A nanobody against a Terriglobus (2Fe-2S) ferredoxin

The starting design was a nanobody modelled against a (2Fe-2S) ferredoxin from Terriglobus, possibly a single domain of that protein. All structures and binding effects here are predictions, and experiments might tell a different story.

Target: MAVPERQILVCINERDPSASRPSCRNEGSKKLKDELKDLVKDAGLKGRVRVLETSCMDQCEHAAVCVVYPDNVWYSFVKAKDAEEIVQEHLLNNRPVEHLLHDNPANLAHAERRAEKRN

Starting nanobody: QVQLVESGGGLVQAGGSLRLSCAASGFTNSKYRMRWYRQAPGKEREWVAAIFRIRSHSYYADSVKGRFTISRDNAKNTVYLQMNSLKPEDTAVYYCNVRATVSEDDFASYWGQGTQVTVSA

Predicted starting complex, target first:
Amino acid sequence: MAVPERQILVCINERDPSASRPSCRNEGSKKLKDELKDLVKDAGLKGRVRVLETSCMDQCEHAAVCVVYPDNVWYSFVKAKDAEEIVQEHLLNNRPVEHLLHDNPANLAHAERRAEKRN
Amino acid sequence: QVQLVESGGGLVQAGGSLRLSCAASGFTNSKYRMRWYRQAPGKEREWVAAIFRIRSHSYYADSVKGRFTISRDNAKNTVYLQMNSLKPEDTAVYYCNVRATVSEDDFASYWGQGTQVTVSA
């Protein structure tokens, strides 16, 4: 059984809605994961790309979060509507999706604002 | 009310060609993923081809690569499947499918009624 060329890991951790820290499941990550799996099939990537669920990856202020390995490219504030762009640009054409990058300045600022609300 | 109407199926000899059409109505715009599936008697429905919303890139199952071409006419809101070099193994009911946004975080699939393609030896 051959190993995939790439894996996209989607955090599906869920916190109680009253928790001060966000969680990826509450930000729609399960629907994101399901859409990514559908798209991987539609792109003919079955067997080459695996879509995997994870527990919390400690980037909750960036929820929903996913990461592509072996590339080690982290995406922030990802919604199911973003899945096609990730598959087409990154997984098929090796172009990371710039506006979703974890280290994108707008995303860093957004995550900082979420962290400031947490006391 | 989304409606998908397939046409263009029929009987053809091996080596022949057919062009399937799927006319879509009820969409607010043409930014949805569109695809073709097929189902032979006694088999599970299988994916054949897709045309992505972004840049209209097309992708194919290995069994049809080089023989089938999916395309889209956005002005007519119609998707096509050009099937060349047909084989008896291509015999199936062909279904058009649209994967469309129902909300920012949710998608639904809409299916046509299907059109029969029969390839005789």
């Amino acid at each position: 059984m051959a190993v995939p060329e790439r894996q996209i890991l989607v955090c599906i951790n869920e916190r109680d809605p009253s928790a001060s820290r966000p969680s990826c499941r509450n930000e729609g990550s399960k629907k994101l994961k399901d859409e990514l799996k559908d798209l991987v099939k539609d792109a003919g990537l079955k067997g080459r790309v695996r879509v995997l669920e994870t527990s919390c990856m400690d980037q909750c202020e960036h929820a929903a979060v996913c990461v592509v390995y072996p590339d080690n490219v982290w995406y922030s504030f990802v919604k199911a509507k973003d899945a096609e762009e990730i598959v087409q640009e990154h997984l098929l054409n090796n172009r990371p999706v710039e506006h979703l990058l974890h280290d994108n300045p707008a995303n860093l600022a957004h995550a900082e604002r979420r962290a400031e609300k947490r006391n | 009310q989304v409606q998908l109407v397939e046409s263009g199926g029929g009987l053809v000899q091996a080596g022949g060609s057919l062009r399937l059409s799927c006319a879509a109505s009820g969409f607010t715009n043409s930014k949805y993923r569109m695809r073709w599936y097929r189902q032979a008697p006694g088999k599970e429905r299988e994916w054949v081809a897709a045309i992505f919303r972004i840049r209209s890139h097309s992708y194919y199952a290995d069994s049809v690569k080089g023989r089938f071409t999916i395309s889209r006419d956005n002005a007519k809101n119609t998707v096509y499947l050009q099937m060349n070099s047909l084989k008896p193994e291509d015999t199936a009911v062909y279904y058009c499918n649209v994967r469309a946004t129902v909300s920012e975080d949710d998608f639904a699939s809409y299916w046509g009624q299907g059109t029969q393609v029969t390839v005789s030896a």

Numbering runs sequentially along each chain, not by an antibody scheme. The nanobody sat on a largely helical surface. Its Arg33, Arg35 and Arg99 faced the target's acidic Glu35, Asp38 and Asp42. CDR2 lay across target Leu39, Ala43 and the stretch from Glu84 to Leu92, while CDR3 reached target Lys31, Lys79 and Lys81. Each round mutated the template, the best design so far, and was judged against it.

1. I54L/T101R changed CDR2's Ile54, which lay against target Glu84, Glu85 and Gln88, and CDR3's Thr101, which had no lasting contact. The pair made for a better predicted binder and became the template. Leu54 kept the backbone hydrogen bonds to Glu84 and Gln88, while Arg101 reached target Lys81. That added contact may have helped, but neither mutation was tested alone.

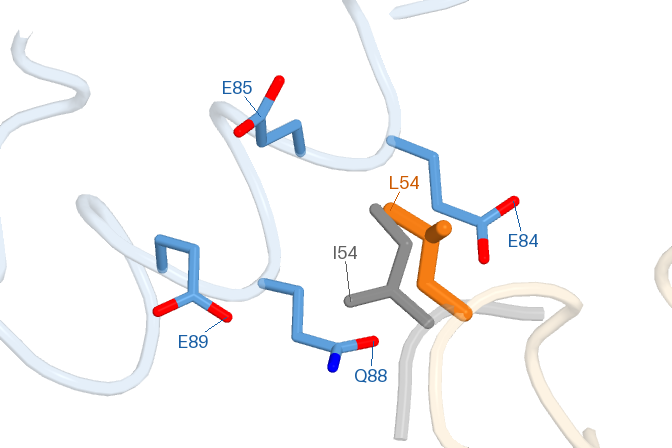
I54L beside target Glu84, Glu85, Gln88 and Glu89, with the old side chain gray, the new one orange and target residues blue. These views use one predicted model apiece and draw its polar contacts as dashes; a bond that most other predictions lack is treated as absent in the text.

2. R53A trimmed a CDR2 arginine that held target Glu84 through a backbone hydrogen bond and a salt bridge. Introducing it left predicted affinity about unchanged, and the template stayed. Alanine retained the backbone bond, so the salt bridge appeared dispensable.

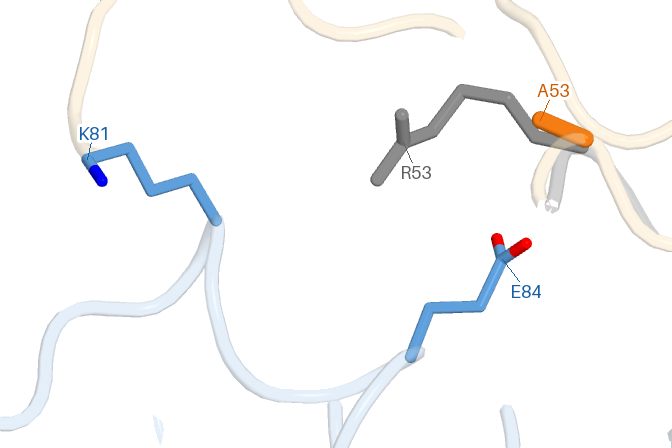
R53A with target Lys81 and Glu84.

3. E104D shortened a CDR3 glutamate that only grazed target Lys81. The predicted call was essentially no effect, and Glu104 stayed. Asp104 rested against Lys81 and formed a backbone-to-backbone hydrogen bond with it, without evident benefit.

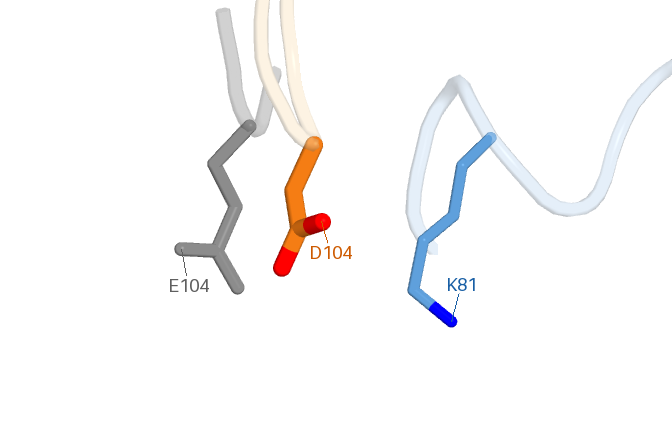
E104D with target Lys81.

4. F52S/L54Y/F107Y altered Phe52, nestled among target Leu39, Ala43, Val87 and their neighbors; Leu54, against target Glu84 and Glu85; and Phe107, against target Glu35, Ala80 and Lys81. For predicted binding, the combination was very harmful and was dropped. No reliable pose emerged. Losing the Phe52 ring from a hydrophobic patch was a plausible cause, though not an isolated one.

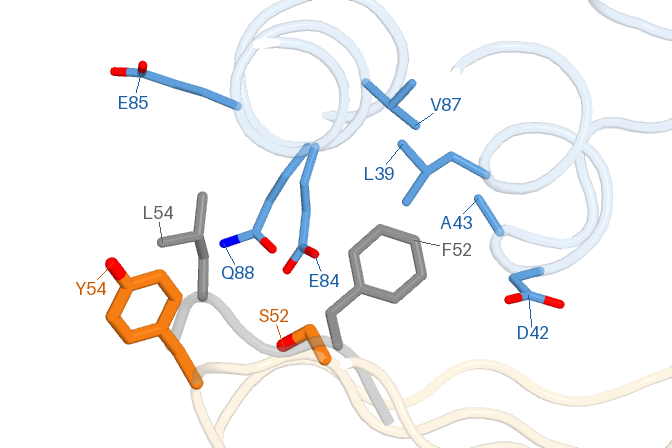
F52S and L54Y overlaid on the earlier pose, with target Leu39, Asp42, Ala43, Glu84, Glu85, Val87 and Gln88.

5. R99Y replaced the CDR3 arginine that paired with target Glu35 and Asp38. It made for a far worse predicted binder, which could not be placed confidently, and was discarded. A neutral ring presumably could not stand in for a positive charge between two carboxylates.

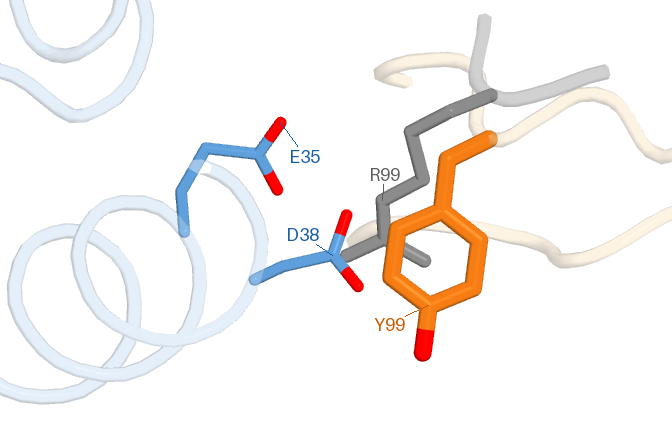
R99Y overlaid on the earlier pose, with target Glu35 and Asp38.

6. Y32Q/D105Y changed CDR1's Tyr32, with no stable target contact, and CDR3's Asp105, which brushed target Lys31, Lys79 and Ala80. Introducing them increased predicted affinity, and both entered the template. Gln32 remained uninvolved, but Tyr105 lay against target Glu27 and Lys79, and the binder's Glu104 gained a salt bridge to Lys79. The ring may have seated the loop better, although Gln32 could have contributed indirectly.

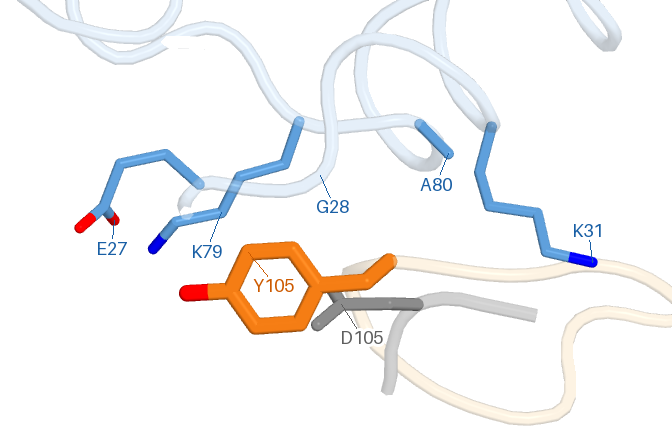
D105Y with target Glu27, Gly28, Lys31, Lys79 and Ala80.

7. R33K/Y105R/F107V changed CDR1's Arg33, salt-bridged to target Glu35, Asp38, Asp42 and Glu84, along with Tyr105, on target Glu27 and Lys79, and Phe107, on target Glu35, Ala80 and Lys81. The predicted call was sharply reduced binding, so the template stood. No trustworthy pose remained. Lysine offers fewer hydrogen bonds than arginine, but losing either ring could also have mattered.

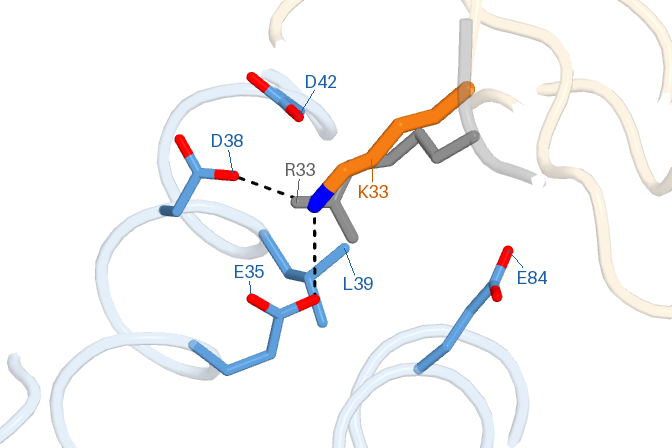
R33K with target Glu35, Asp38, Leu39, Asp42 and Glu84.

8. E104D came up again, with Glu104 now salt-bridged to target Lys79 and bonded backbone-to-backbone with Ala80 and Lys81. For predicted binding it was beneficial, and it joined the template. Asp104 kept those bonds, while the binder's Arg101 came near the like charge of Lys81. The contacts did not explain the gain; the contrast with round 3 suggested a dependence on the round 6 mutations.

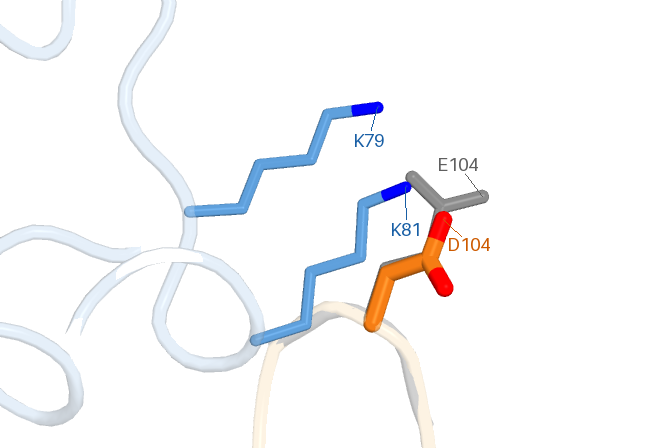
E104D with target Lys79 and Lys81.

9. R33K/A50R changed Arg33, amid the target's carboxylates, and CDR2's Ala50, which touched target Asp42. They made for a far worse predicted binder and were rejected. The complex had no dependable pose. Arg50 may have crowded Asp42 despite its complementary charge, or lysine may have been inadequate at 33.

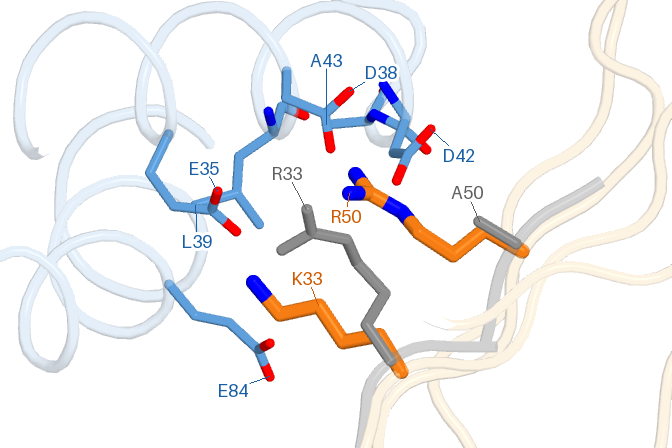
R33K and A50R overlaid on the earlier pose, with target Glu35, Asp38, Leu39, Asp42, Ala43 and Glu84.

10. R33S/H57L replaced the same salt-bridging arginine and CDR2's His57, which leaned on target Gln88. Introducing them greatly decreased predicted affinity, and neither was kept. Ser33 only hydrogen-bonded to target Glu84, Leu57 found no steady partner, and the binder's Arg35 lost its bridge to target Asp38. Disruption of the charge network seemed the likelier cause.

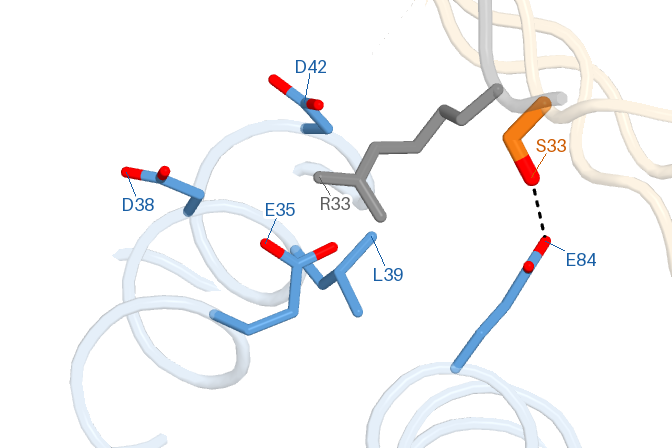
R33S with target Glu35, Asp38, Leu39, Asp42 and Glu84.

11. R35F exchanged the CDR1 arginine that bridged target Asp38 and Asp42. The predicted call was much weaker binding, and Arg35 stayed. The variant had no convincing pose, probably because a nonpolar ring could not satisfy those aspartates.

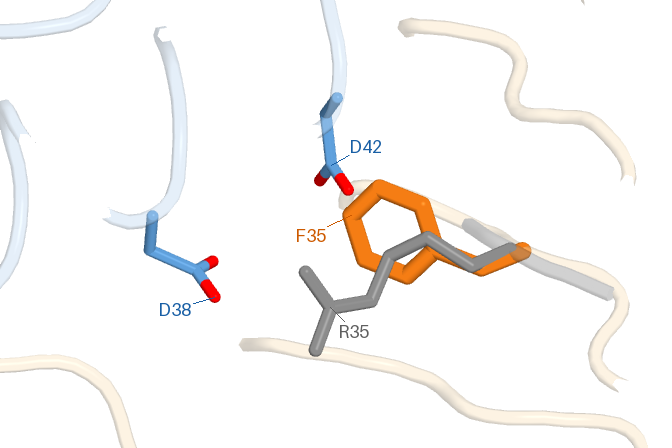
R35F overlaid on the earlier pose, with target Asp38 and Asp42.

12. H57W/D104E/Y105F changed His57, on target Gln88; Asp104, paired with target Lys79; and Tyr105, on target Glu27 and Lys79. For predicted binding the set was severely harmful, and the template held. Trp57 additionally reached target Asn93 and Phe105 target Gly28, but Glu104 lacked the Lys79 salt bridge and Ala80 backbone bond. Those losses may have outweighed the extra packing.

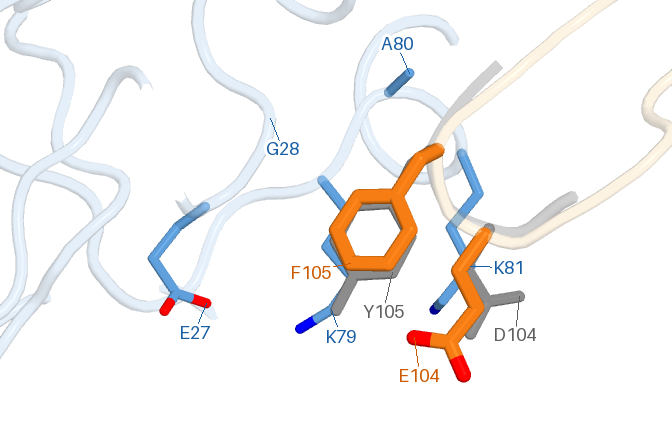
Y105F and D104E with target Glu27, Gly28, Lys79, Ala80 and Lys81.

13. R53W/Y105D changed Arg53, whose backbone bonded to target Glu84, and Tyr105, against target Glu27 and Lys79. They made for a far worse predicted binder and were set aside. Trp53 kept the backbone bond. Asp105 paired with Lys79, but the Glu27 contact and Asp104's own bridge disappeared, suggesting that the adjacent aspartates competed for one lysine.

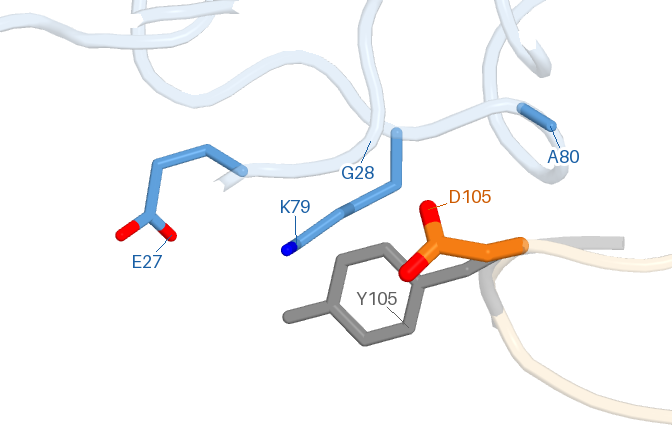
Y105D with target Glu27, Gly28, Lys79 and Ala80.

14. Y59F/D106L altered CDR2's Tyr59, against target Ala43 and Leu92, and CDR3's Asp106, salt-bridged to target Lys31. Introducing them decreased predicted affinity, so both were dropped. Phe59 added contact with target Asp42, and Leu106 still touched Lys31 but could not pair with its charge. That may have been the cost, though the binder's Arg33 also lost its bridge to target Glu84.

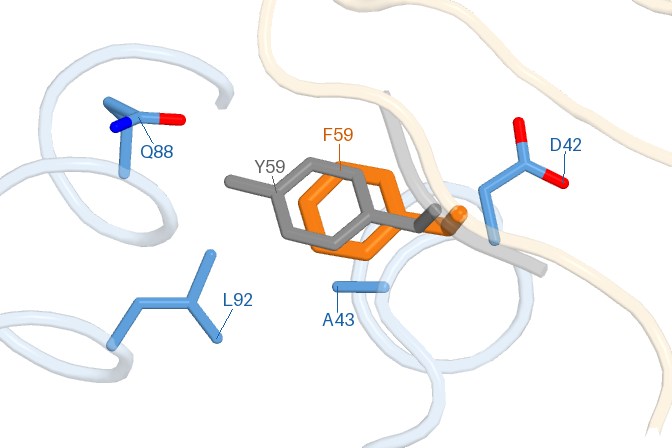
Y59F with target Asp42, Ala43, Gln88 and Leu92.

15. M34A/H57A/Y59H changed CDR1's Met34, which had no persistent target contact; His57, on target Gln88; and Tyr59, on target Ala43 and Leu92. The predicted call was enhanced binding, and all three entered the template. Ala34 made no steady contact, Ala57 skimmed Gln88, and His59 added target Asp42. The binder's Phe52 regained contact with target Val87, and Leu54 traded its Gln88 hydrogen bond for packing. Smaller side chains perhaps let CDR2 settle, but their contributions could not be separated.

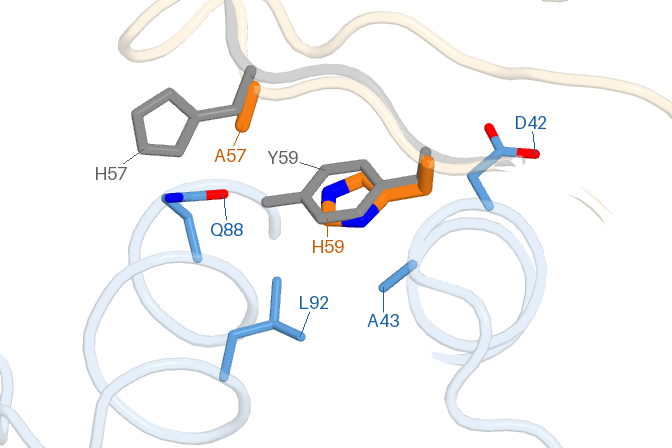
Y59H and H57A with target Asp42, Ala43, Gln88 and Leu92.

16. R33V changed only Arg33, then bridging target Glu35, Asp38 and Asp42 and touching Leu39. For predicted binding it was very harmful, and the arginine stayed. Val33 retained just the Leu39 contact, and the binder's Arg35 again lost target Asp38. Together with the lysine and serine variants, this suggested that arginine's forked, charged tip organized the network.

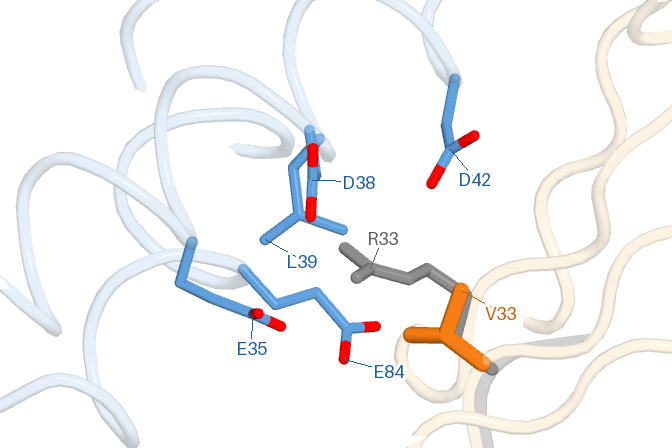
R33V with target Glu35, Asp38, Leu39, Asp42 and Glu84.

17. L54Y enlarged Leu54, which lay along target Glu84, Glu85 and Gln88. It made for an essentially unchanged predicted binder, so leucine remained. Tyr54 added a hydrogen bond to target Glu89, while the binder's His59 gained one to Gln88 but left Leu92. This tolerance suggested that the other mutations drove the loss in round 4.

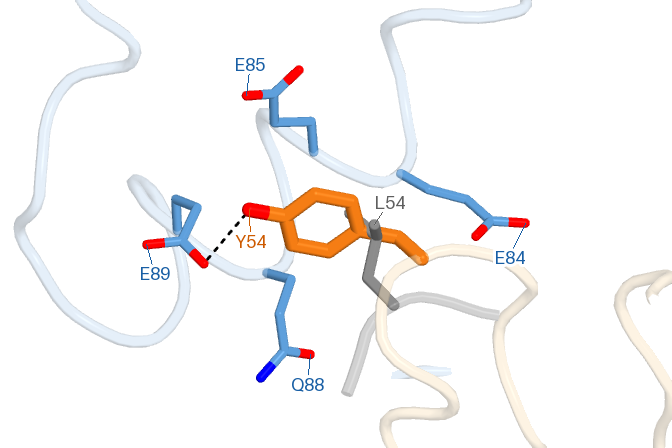
L54Y with target Glu84, Glu85, Gln88 and Glu89.

18. R53P/Y105D changed Arg53, backbone-bonded to target Glu84, and Tyr105, against target Glu27 and Lys79. Introducing them greatly decreased predicted affinity, and neither was retained. Proline, lacking an amide hydrogen, lost the backbone bond, and Asp105 again took Lys79 from Asp104. Either could have been responsible.

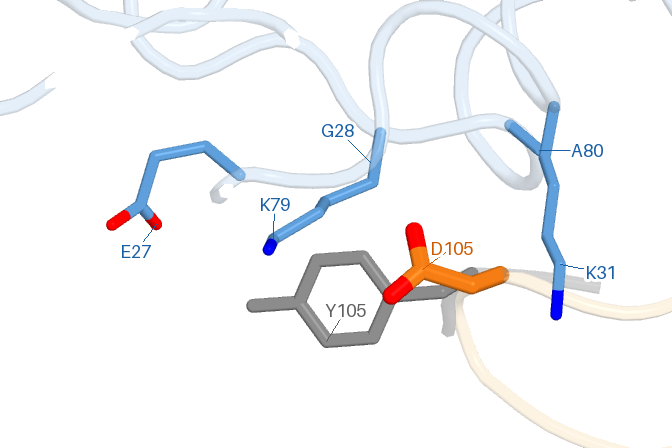
Y105D with target Glu27, Gly28, Lys31, Lys79 and Ala80.

The best design was the round 15 template, carrying Y32Q/M34A/I54L/H57A/Y59H/T101R/E104D/D105Y. It had a confidently modelled interface and was predicted to bind far better than the start.

Final nanobody: QVQLVESGGGLVQAGGSLRLSCAASGFTNSKQRARWYRQAPGKEREWVAAIFRLRSASHYADSVKGRFTISRDNAKNTVYLQMNSLKPEDTAVYYCNVRARVSDYDFASYWGQGTQVTVSA

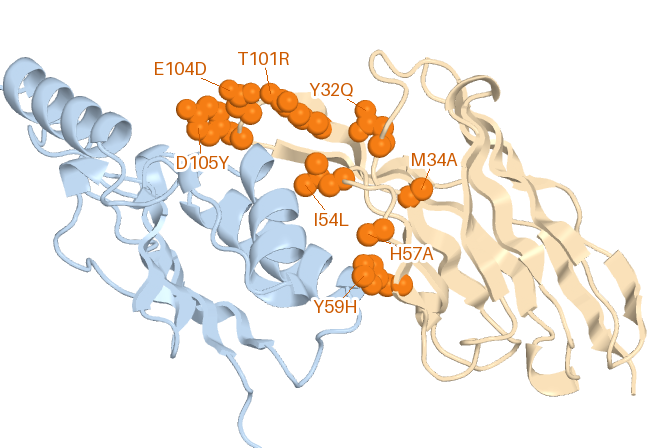
The final complex, with the target pale blue, the binder pale orange and the side chains that differ from the start as orange spheres.

For this target, the predictions favored arginines at binder positions 33, 35 and 99, facing the acidic patch of Glu35, Asp38 and Asp42. Neutral replacements at each were very costly, and lysine at 33 appeared only in much poorer variants. With less certainty, they favored keeping Phe52 on the target's Leu39, Ala43 and Val87, and Phe107 beside its Ala80 and Lys81.

Along the target's lysines, the preferred CDR3 arrangement was Asp104 for Lys79, Tyr105 against Glu27 and Lys79, and Asp106 for Lys31. In CDR2, position 53 seemed to need its backbone bond more than its charge, 54 accepted leucine or tyrosine, and Ala57 with His59 suited the best design. Combined mutations also cautioned against bulk at 50, proline at 53 and a second aspartate at 105 beside Asp104.